Researcher: The target is an Enterococcus protein containing a PTS EIIB type-3 domain, and the binder is a nanobody.

The target sequence, possibly just one domain of the protein: MKKVLWIYSLNVADGGGPIGYAVNTVGILTKERQAKLQGELGPAISLQFISYDITSKAVPAADLIIFNDRDAIYLSEAVKKNGLAISYRDLLIGNEEKIIQMIKAFFELPKN

The starting nanobody: QVQLVESGGGLVQAGGSLRLSCTASGRTSSIFRMAWFRQAPGKEREFLATVYVGFDSTYYMDSVKGRFTISRDKGKNTVYLQMDSLKPEDTAVYYCTAGRVGRPGFDYWGQGTQVTVSS

Structure prediction before any mutation:
């Protein structure tokens, strides 16, 4: 099973609230949308949505890290160059199919 | 194996434009993304921009966003870097790179092409 972590929000070390976004992706990536994305990826992929502590400098352990392009100014170069950048515009217009196909292509999984 | 061949580097005056090309050959079906890096003398390599093969999605670092454009010729396994409004601090060796499916990072690197921006 492949582990995918999607950085969908940012925080600071003291457990403060989300930072560094002009648009709340938590409100866009609702629990229903998260479940749909997980279901479309199937059992071969574990998709988790995480909040990233920008003070930690650590890169979370996963087979693929996904980040939104508008959060990028707060992320390390290691996360950005190794991760999969997802267009914030695609999230706004509900283009989950493109995101799913990019993840499947990365792992060379069959398409429906 | 994948081989990457860059072209288009050279000398240009500040404010000018330059277009770099990179052609991939070999087992290119394994490529998930192509990207450009640069390395100025005495500095670490800097990631600039990437394009995700097959999806027309791109991503740019802030240092070059709005001035540089990465694009791909879908039929030729060729990636371009259009560089506009060039500054002396853009002087560097520019590298074409490719990352393969299933792995983070960039597995294949070109030889590099020198870009020199004069004031």
């Amino acid at each position: 099973m492949k582990k995918v972590l999607w950085i969908y929000s940012l925080n600071v070390a003291d457990g403060g609230g989300p930072i560094g976004y002009a648009v709340n992706t938590v409100g866009i990536l609702t629990k229903e949308r998260q479940a749909k994305l997980q279901g479309e990826l199937g059992p071969a992929i574990s998709l988790q949505f995480i909040s990233y502590d920008i003070t930690s400098k650590a890169v979370p352990a996963a087979d693929l890290i996904i980040f939104n392009d508008r959060d990028a100014i707060y992320l390390s170069e290691a996360v950005k160059k190794n991760g999969l950048a997802i267009s914030y515009r695609d999230l706004l217009i509900g283009n989950e199919e493109k995101i799913i196909q990019m993840i499947k292509a990365f792992f060379e999984l069959p398409k429906n | 194996q994948v081989q990457l061949v860059e072209s288009g580097g050279g000398l240009v005056q500040a404010g000018g434009s330059l277009r770099l090309s990179c052609t991939a050959s070999g087992r290119t079906s394994s490529i998930f993304r192509m990207a450009w890096f640069r390395q100025a003398p005495g500095k670490e390599r800097e990631f600039l921009a990437t394009v995700y093969v097959g999806f027309d999605s791109t991503y740019y670092m802030d240092s070059v966003k709005g001035r540089f454009t990465i694009s791909r010729d879908k039929g030729k396994n060729t990636v371009y870097l259009q560089m506009d409004s060039l500054k002396p601090e853009d002087t560097a060796v520019y590298y074409c790179t490719a990352g393969r499916v299933g792995r983070p990072g960039f597995d294949y690197w070109g030889q590099g092409t020198q870009v020199t921006v004069s004031s």

Where does the nanobody sit?

Modeller: It lies across helices, strands and loops, where hydrophobic target residues such as Leu84, Met102 and Phe106 occur alongside polar and charged ones. Numbering is sequential along each chain and follows no antibody scheme. All structures and binding changes here are computed predictions, not observations.

Researcher: Evaluate Phe32Leu in the nanobody: better binder, worse binder, or equivalent?

Modeller: A far worse binder, by prediction, than the starting design, which is our reference. Phe32, in CDR1, rests against the target's Leu84, Ala105 and Phe106. With leucine, the nanobody has no reliable placement. Leucine is still hydrophobic, but it probably cannot cover this patch as a broad, flat ring does.

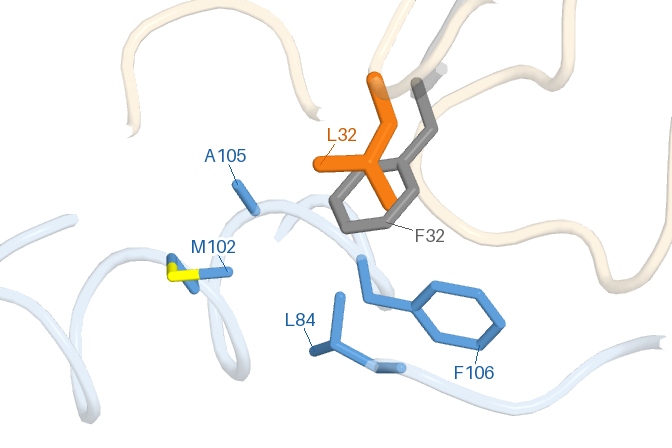
Phe32Leu, with the old side chain in gray, the new one in orange, and target residues Leu84, Met102, Ala105 and Phe106 in blue. Only one of the repeated predictions is pictured each time, with dashes for its possible hydrogen bonds; the discussion ignores those that don't recur across predictions.

Researcher: Does the Arg33Leu design bind more tightly or more loosely than the reference?

Modeller: Much more loosely, the prediction says. Arg33, in CDR1, hydrogen-bonds to the target backbone at Lys81, Asn82 and Gly83. A leucine side chain has no hydrogen-bond donors, which may be why no convincing complex emerges.

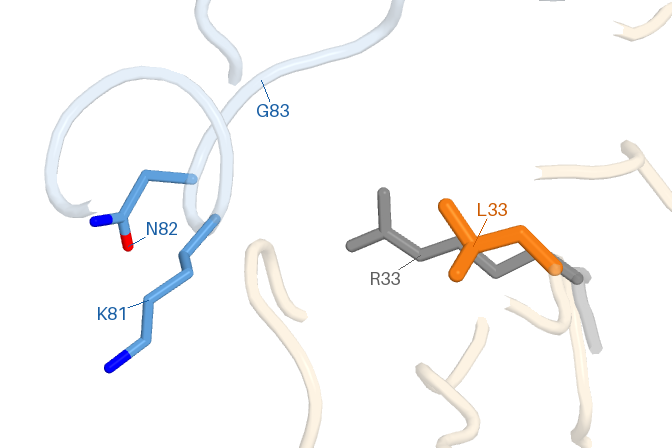
Arg33Leu beside target residues Lys81, Asn82 and Gly83.

Researcher: Does Tyr52Asp improve binding, or is it a liability?

Modeller: It's predicted to be a severe liability. Tyr52, in CDR2, lies against the target's Leu84, Ala85 and Met102 and hydrogen-bonds to the Ala85 backbone. The variant's position is uncertain. Aspartate removes the ring and brings a charge to a largely nonpolar surface, where shedding water is likely to be costly.

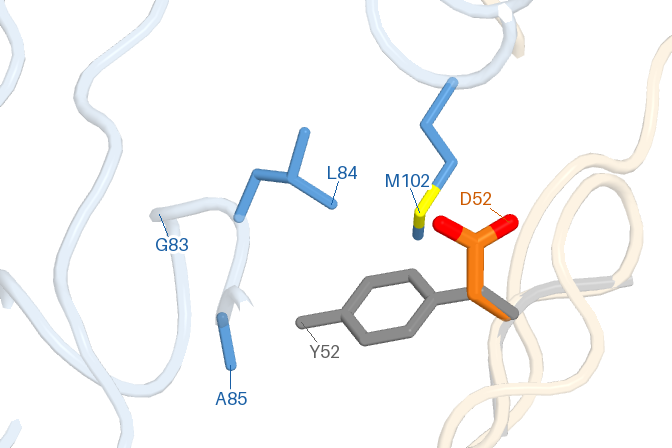
Tyr52Asp laid onto the reference pose, with target residues Gly83, Leu84, Ala85 and Met102.

Researcher: Does the Gly102Trp design show enhanced affinity over the reference?

Modeller: No, its computed affinity is greatly diminished. Gly102, in CDR3, makes a backbone-to-backbone hydrogen bond with the target's Phe106, whereas the tryptophan design finds no dependable fit. Such a close approach of two main chains may leave no room for a bulky side chain.

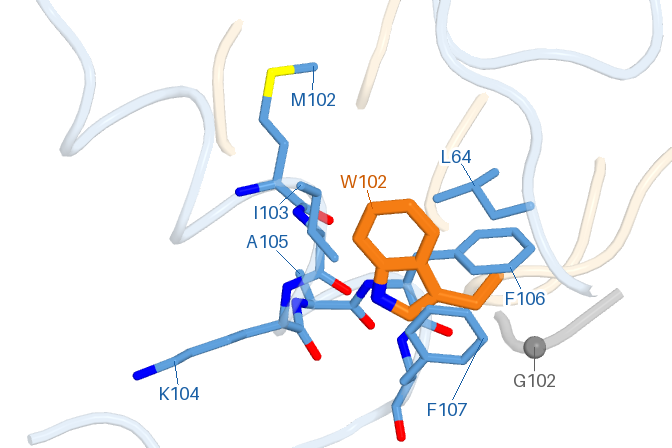
Gly102Trp overlaid on the reference pose, with target residues including Ala105, Phe106 and Phe107.

Researcher: Can you tell me whether Phe55Ile improves or worsens binding?

Modeller: It worsens predicted binding sharply. Phe55, in CDR2, sits against Gln101, Met102 and Ala105 on a target helix. With isoleucine, the complex cannot be placed with confidence. I infer that a shorter side chain, branched near the backbone, matches the helix surface poorly.

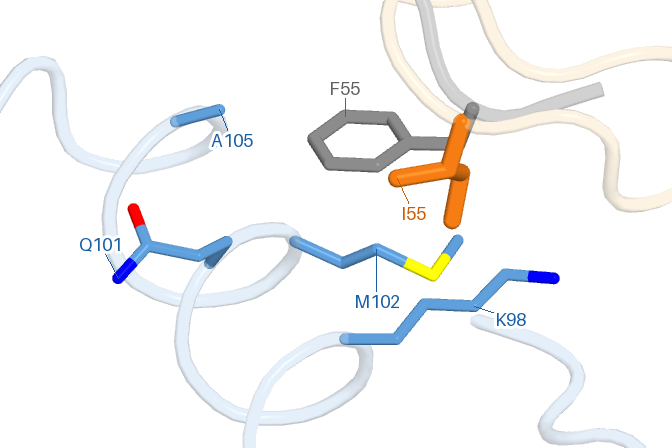
Phe55Ile laid onto the reference pose, near target residues Lys98, Gln101, Met102 and Ala105.

Researcher: How about Phe32Met: better, worse, or equivalent?

Modeller: Far worse, as modelled. The ring's contacts with the target's Leu84, Ala105 and Phe106 give way to an unresolved arrangement. Methionine is flexible as well as nonpolar, yet it fares like leucine, suggesting that shape or aromatic character matters here.

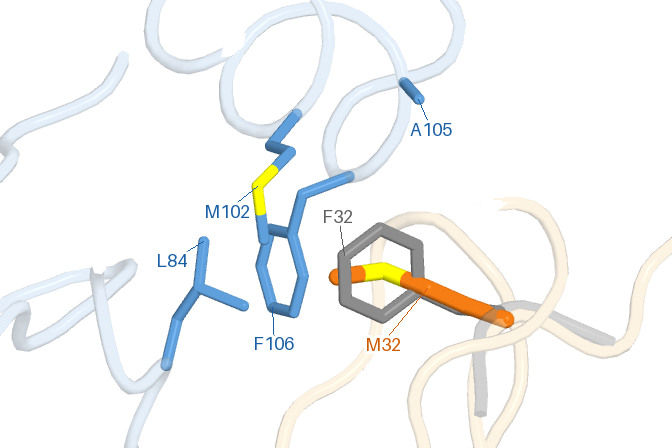
Phe32Met with target residues Leu84, Met102, Ala105 and Phe106.

Researcher: Would Tyr52Phe make the nanobody bind more tightly or more loosely?

Modeller: Far more loosely, according to the prediction. Phenylalanine keeps the ring but lacks the hydroxyl that can hydrogen-bond to the target's Ala85 backbone, and no clear binding position remains. Since that group is the only difference, it seems to be an important anchor, and nonpolar contact alone appears insufficient.

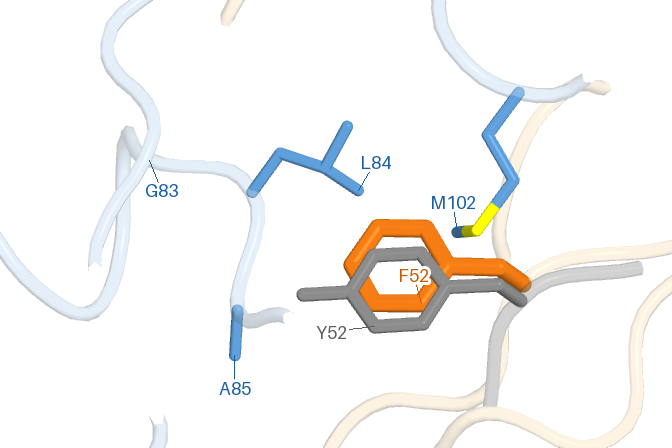
Tyr52Phe beside target residues Gly83, Leu84, Ala85 and Met102.

Researcher: Is Gly102Leu an improvement or a liability?

Modeller: A major liability for modelled binding. The reference has its backbone bond to the target's Phe106, but this design has no trustworthy placement. Leucine is smaller than tryptophan and still isn't tolerated, so the loop may need glycine's tiny size or its unusual backbone freedom.

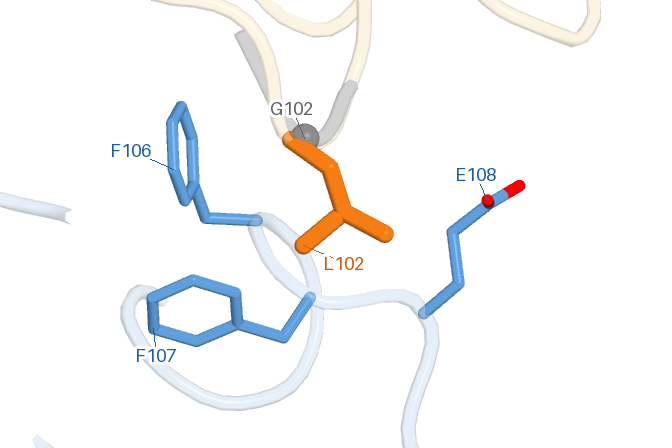
Gly102Leu overlaid on the reference pose, with target residues Phe106, Phe107 and Glu108.

Researcher: Does Ser30Arg enhance affinity over the reference?

Modeller: Yes, predicted affinity is enhanced. Ser30, in CDR1, has no consistent contact with the target, while arginine forms a salt bridge with the target's Glu108. Its length and positive charge suit an acidic group that serine apparently cannot reach. The nanobody's Tyr52 stops packing against the target's Ala85, but the new bridge seems to outweigh that. This design becomes the reference.

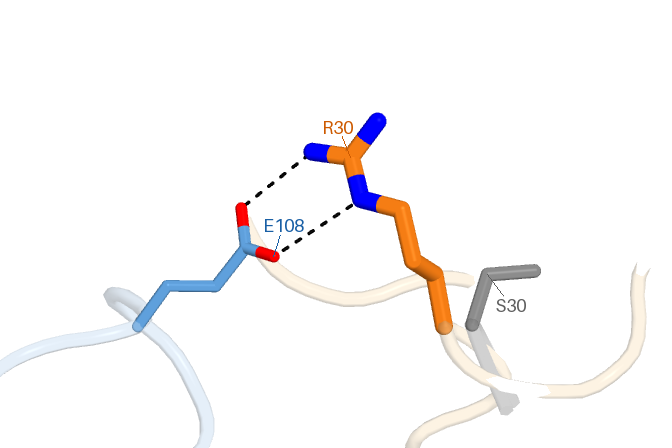
Ser30Arg with the target's Glu108.

Researcher: With Arg30 in place, does Val101Arg improve or worsen binding?

Modeller: Neither; it looks neutral in the prediction. Val101, in CDR3, leans on the target's Glu108, and arginine does the same without forming a salt bridge. Putting opposite charges near each other apparently isn't enough without suitable geometry. The reference keeps valine.

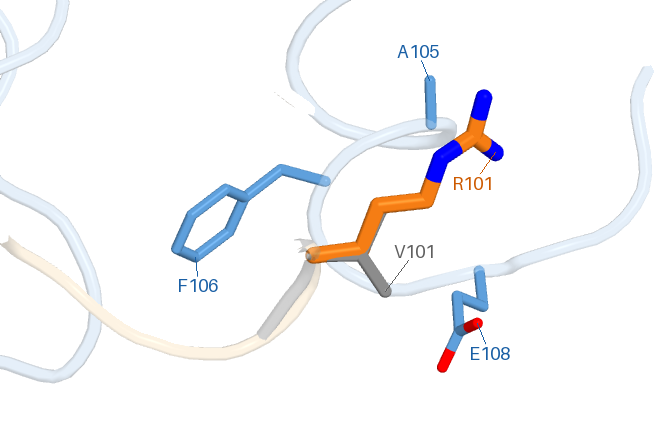
Val101Arg near target residues Ala105, Phe106 and Glu108.

Researcher: Evaluate Phe106Tyr, at the nanobody's own position 106: better, worse, or equivalent?

Modeller: A better binder, by prediction. This CDR3 phenylalanine lies against the target's Lys81. Tyrosine keeps that contact and adds a hydrogen bond to the Lys81 backbone, so the hydroxyl plausibly adds an anchor without sacrificing the ring's fit. The nanobody's Tyr52 also regains its packing against the target's Ala85. The reference now carries Ser30Arg and Phe106Tyr.

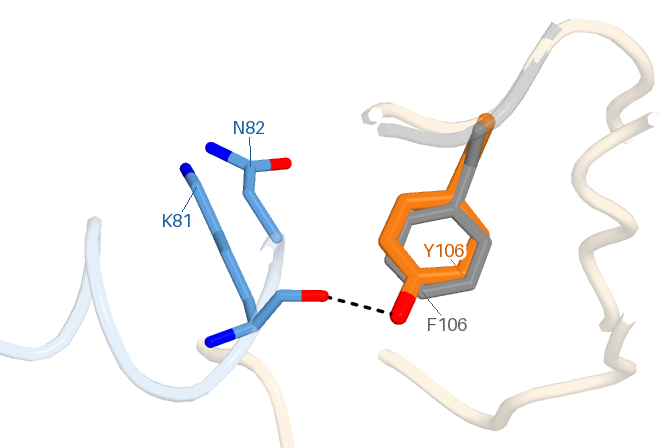
The nanobody's Phe106Tyr beside target residues Lys81 and Asn82.

Researcher: Does the Phe32Arg design bind more tightly or more loosely than that reference?

Modeller: It is expected to bind much more loosely. The ring that covers the target's Leu84, Ala105 and Phe106 is replaced by a charged group, and no well-defined complex results. Although the target's Glu108 is nearby, arginine probably suits this nonpolar patch poorly and, like leucine and methionine, lacks the ring.

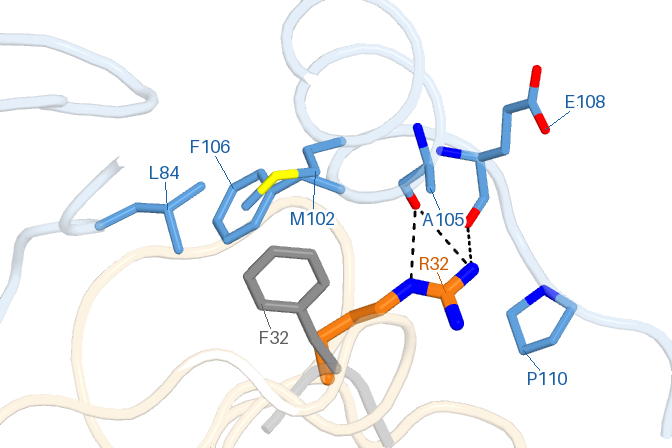
Phe32Arg with target residues including Leu84, Ala105, Phe106 and Glu108.

Researcher: Does Phe55Met improve binding, or is it a liability?

Modeller: It's a large predicted liability. Methionine keeps contact with the target's Met102, but trades Gln101 and Ala105 for Lys98. The nanobody's Ser57 also loses its hydrogen bond to that lysine. The flexible chain seems to settle differently on the helix, without replacing what the ring provides.

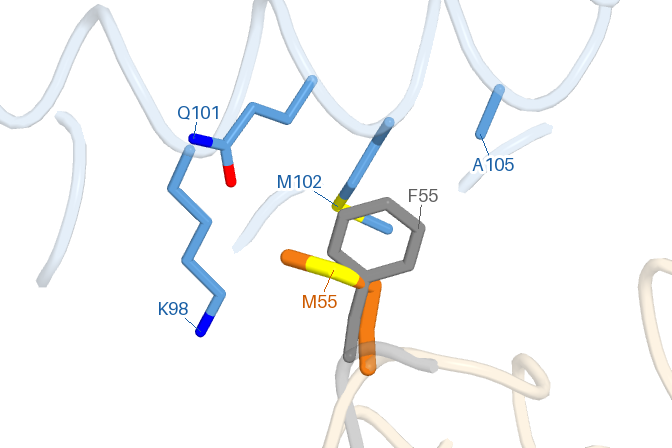
Phe55Met beside target residues Lys98, Gln101, Met102 and Ala105.

Researcher: Does the Phe55Tyr design show enhanced affinity?

Modeller: No, modelled affinity is strongly diminished. Tyrosine hydrogen-bonds to the target's Gln101 backbone and still touches Met102, but no longer packs against Gln101 or Ala105. Elsewhere, the nanobody's Phe32 loses the target's Ala105, and its Tyr59 loses the target's Asp69. Accommodating the hydroxyl may shift the interface, costing more than the new bond returns.

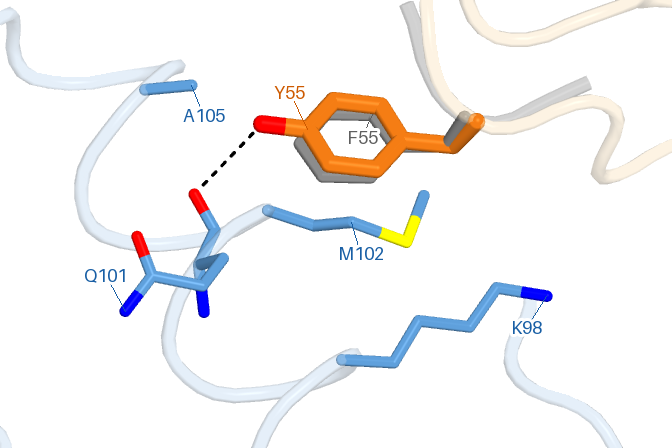
Phe55Tyr with target residues Lys98, Gln101, Met102 and Ala105.

Researcher: Can you tell me whether Phe55Ser improves or worsens binding?

Modeller: It worsens it greatly, in the prediction. Where phenylalanine spans the target's Gln101, Met102 and Ala105, the serine design has no settled position. A small polar side chain presumably leaves that stretch of helix uncovered.

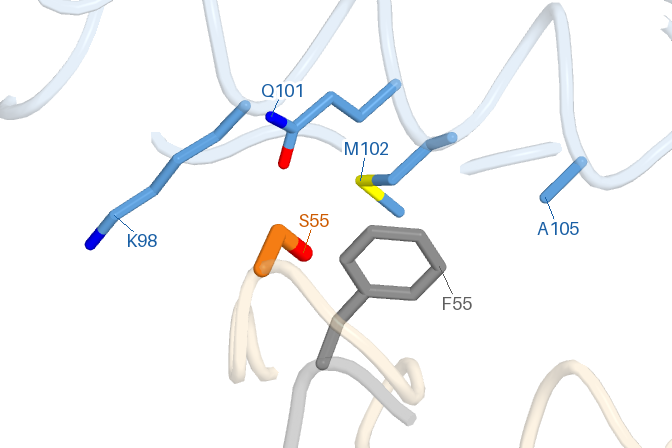
Phe55Ser near target residues Lys98, Gln101, Met102 and Ala105.

Researcher: Evaluate Val101Ile: better binder, worse binder, or equivalent?

Modeller: A worse binder, as computed, so valine stays. Both side chains rest against the target's Glu108, and isoleucine is larger by just one carbon. The contacts don't explain the decline.

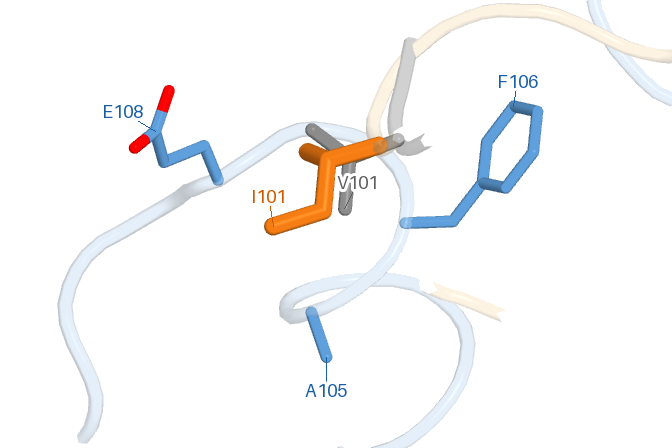
Val101Ile with target residues Ala105, Phe106 and Glu108.

Researcher: Which design comes out best overall?

Modeller: The one carrying Ser30Arg and Phe106Tyr. It is predicted to bind far better than the starting nanobody, and its interface is modelled with confidence.

Its sequence: QVQLVESGGGLVQAGGSLRLSCTASGRTSRIFRMAWFRQAPGKEREFLATVYVGFDSTYYMDSVKGRFTISRDKGKNTVYLQMDSLKPEDTAVYYCTAGRVGRPGYDYWGQGTQVTVSS

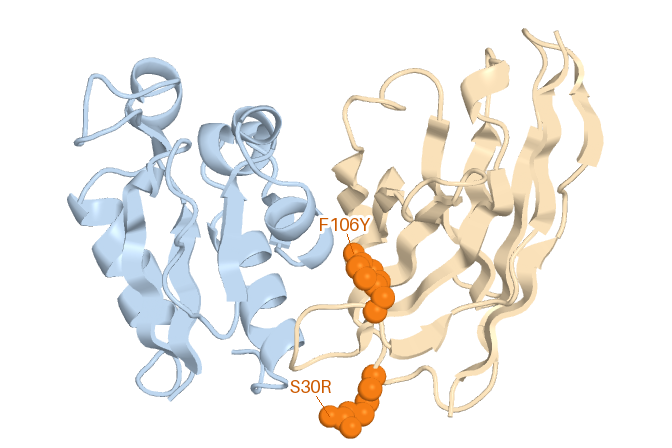
The whole final complex, with the target in pale blue, the nanobody in pale orange, and the Ser30Arg and Phe106Tyr side chains as orange spheres.

Researcher: What does this target want from a binder?

Modeller: The predictions favor a closely fitted aromatic core: phenylalanine at nanobody positions 32 and 55 and tyrosine at 52, covering the target's Leu84, Met102, Ala105 and Phe106. They also favor hydrogen bonds to the target backbone, from Arg33, Tyr52 and the main chain of Gly102. The nanobody's Phe47, Ser57, Tyr59 and Met61 make contacts too, though no mutation tests their importance.

The predicted gains come from adding polar contacts around that core: a long, positive side chain at 30 for the target's Glu108, and tyrosine at 106 for the target's Lys81 backbone. At nanobody position 101, valine suffices, since arginine is neutral and isoleucine is worse.

The predictions argue against nonaromatic replacements at 32, 52 or 55, a nonpolar replacement for Arg33, and bulk at 102. Even a hydroxyl has to be judged by its location: it is favored at 52 and 106, but disfavored at 55, where its hydrogen bond comes with lost packing.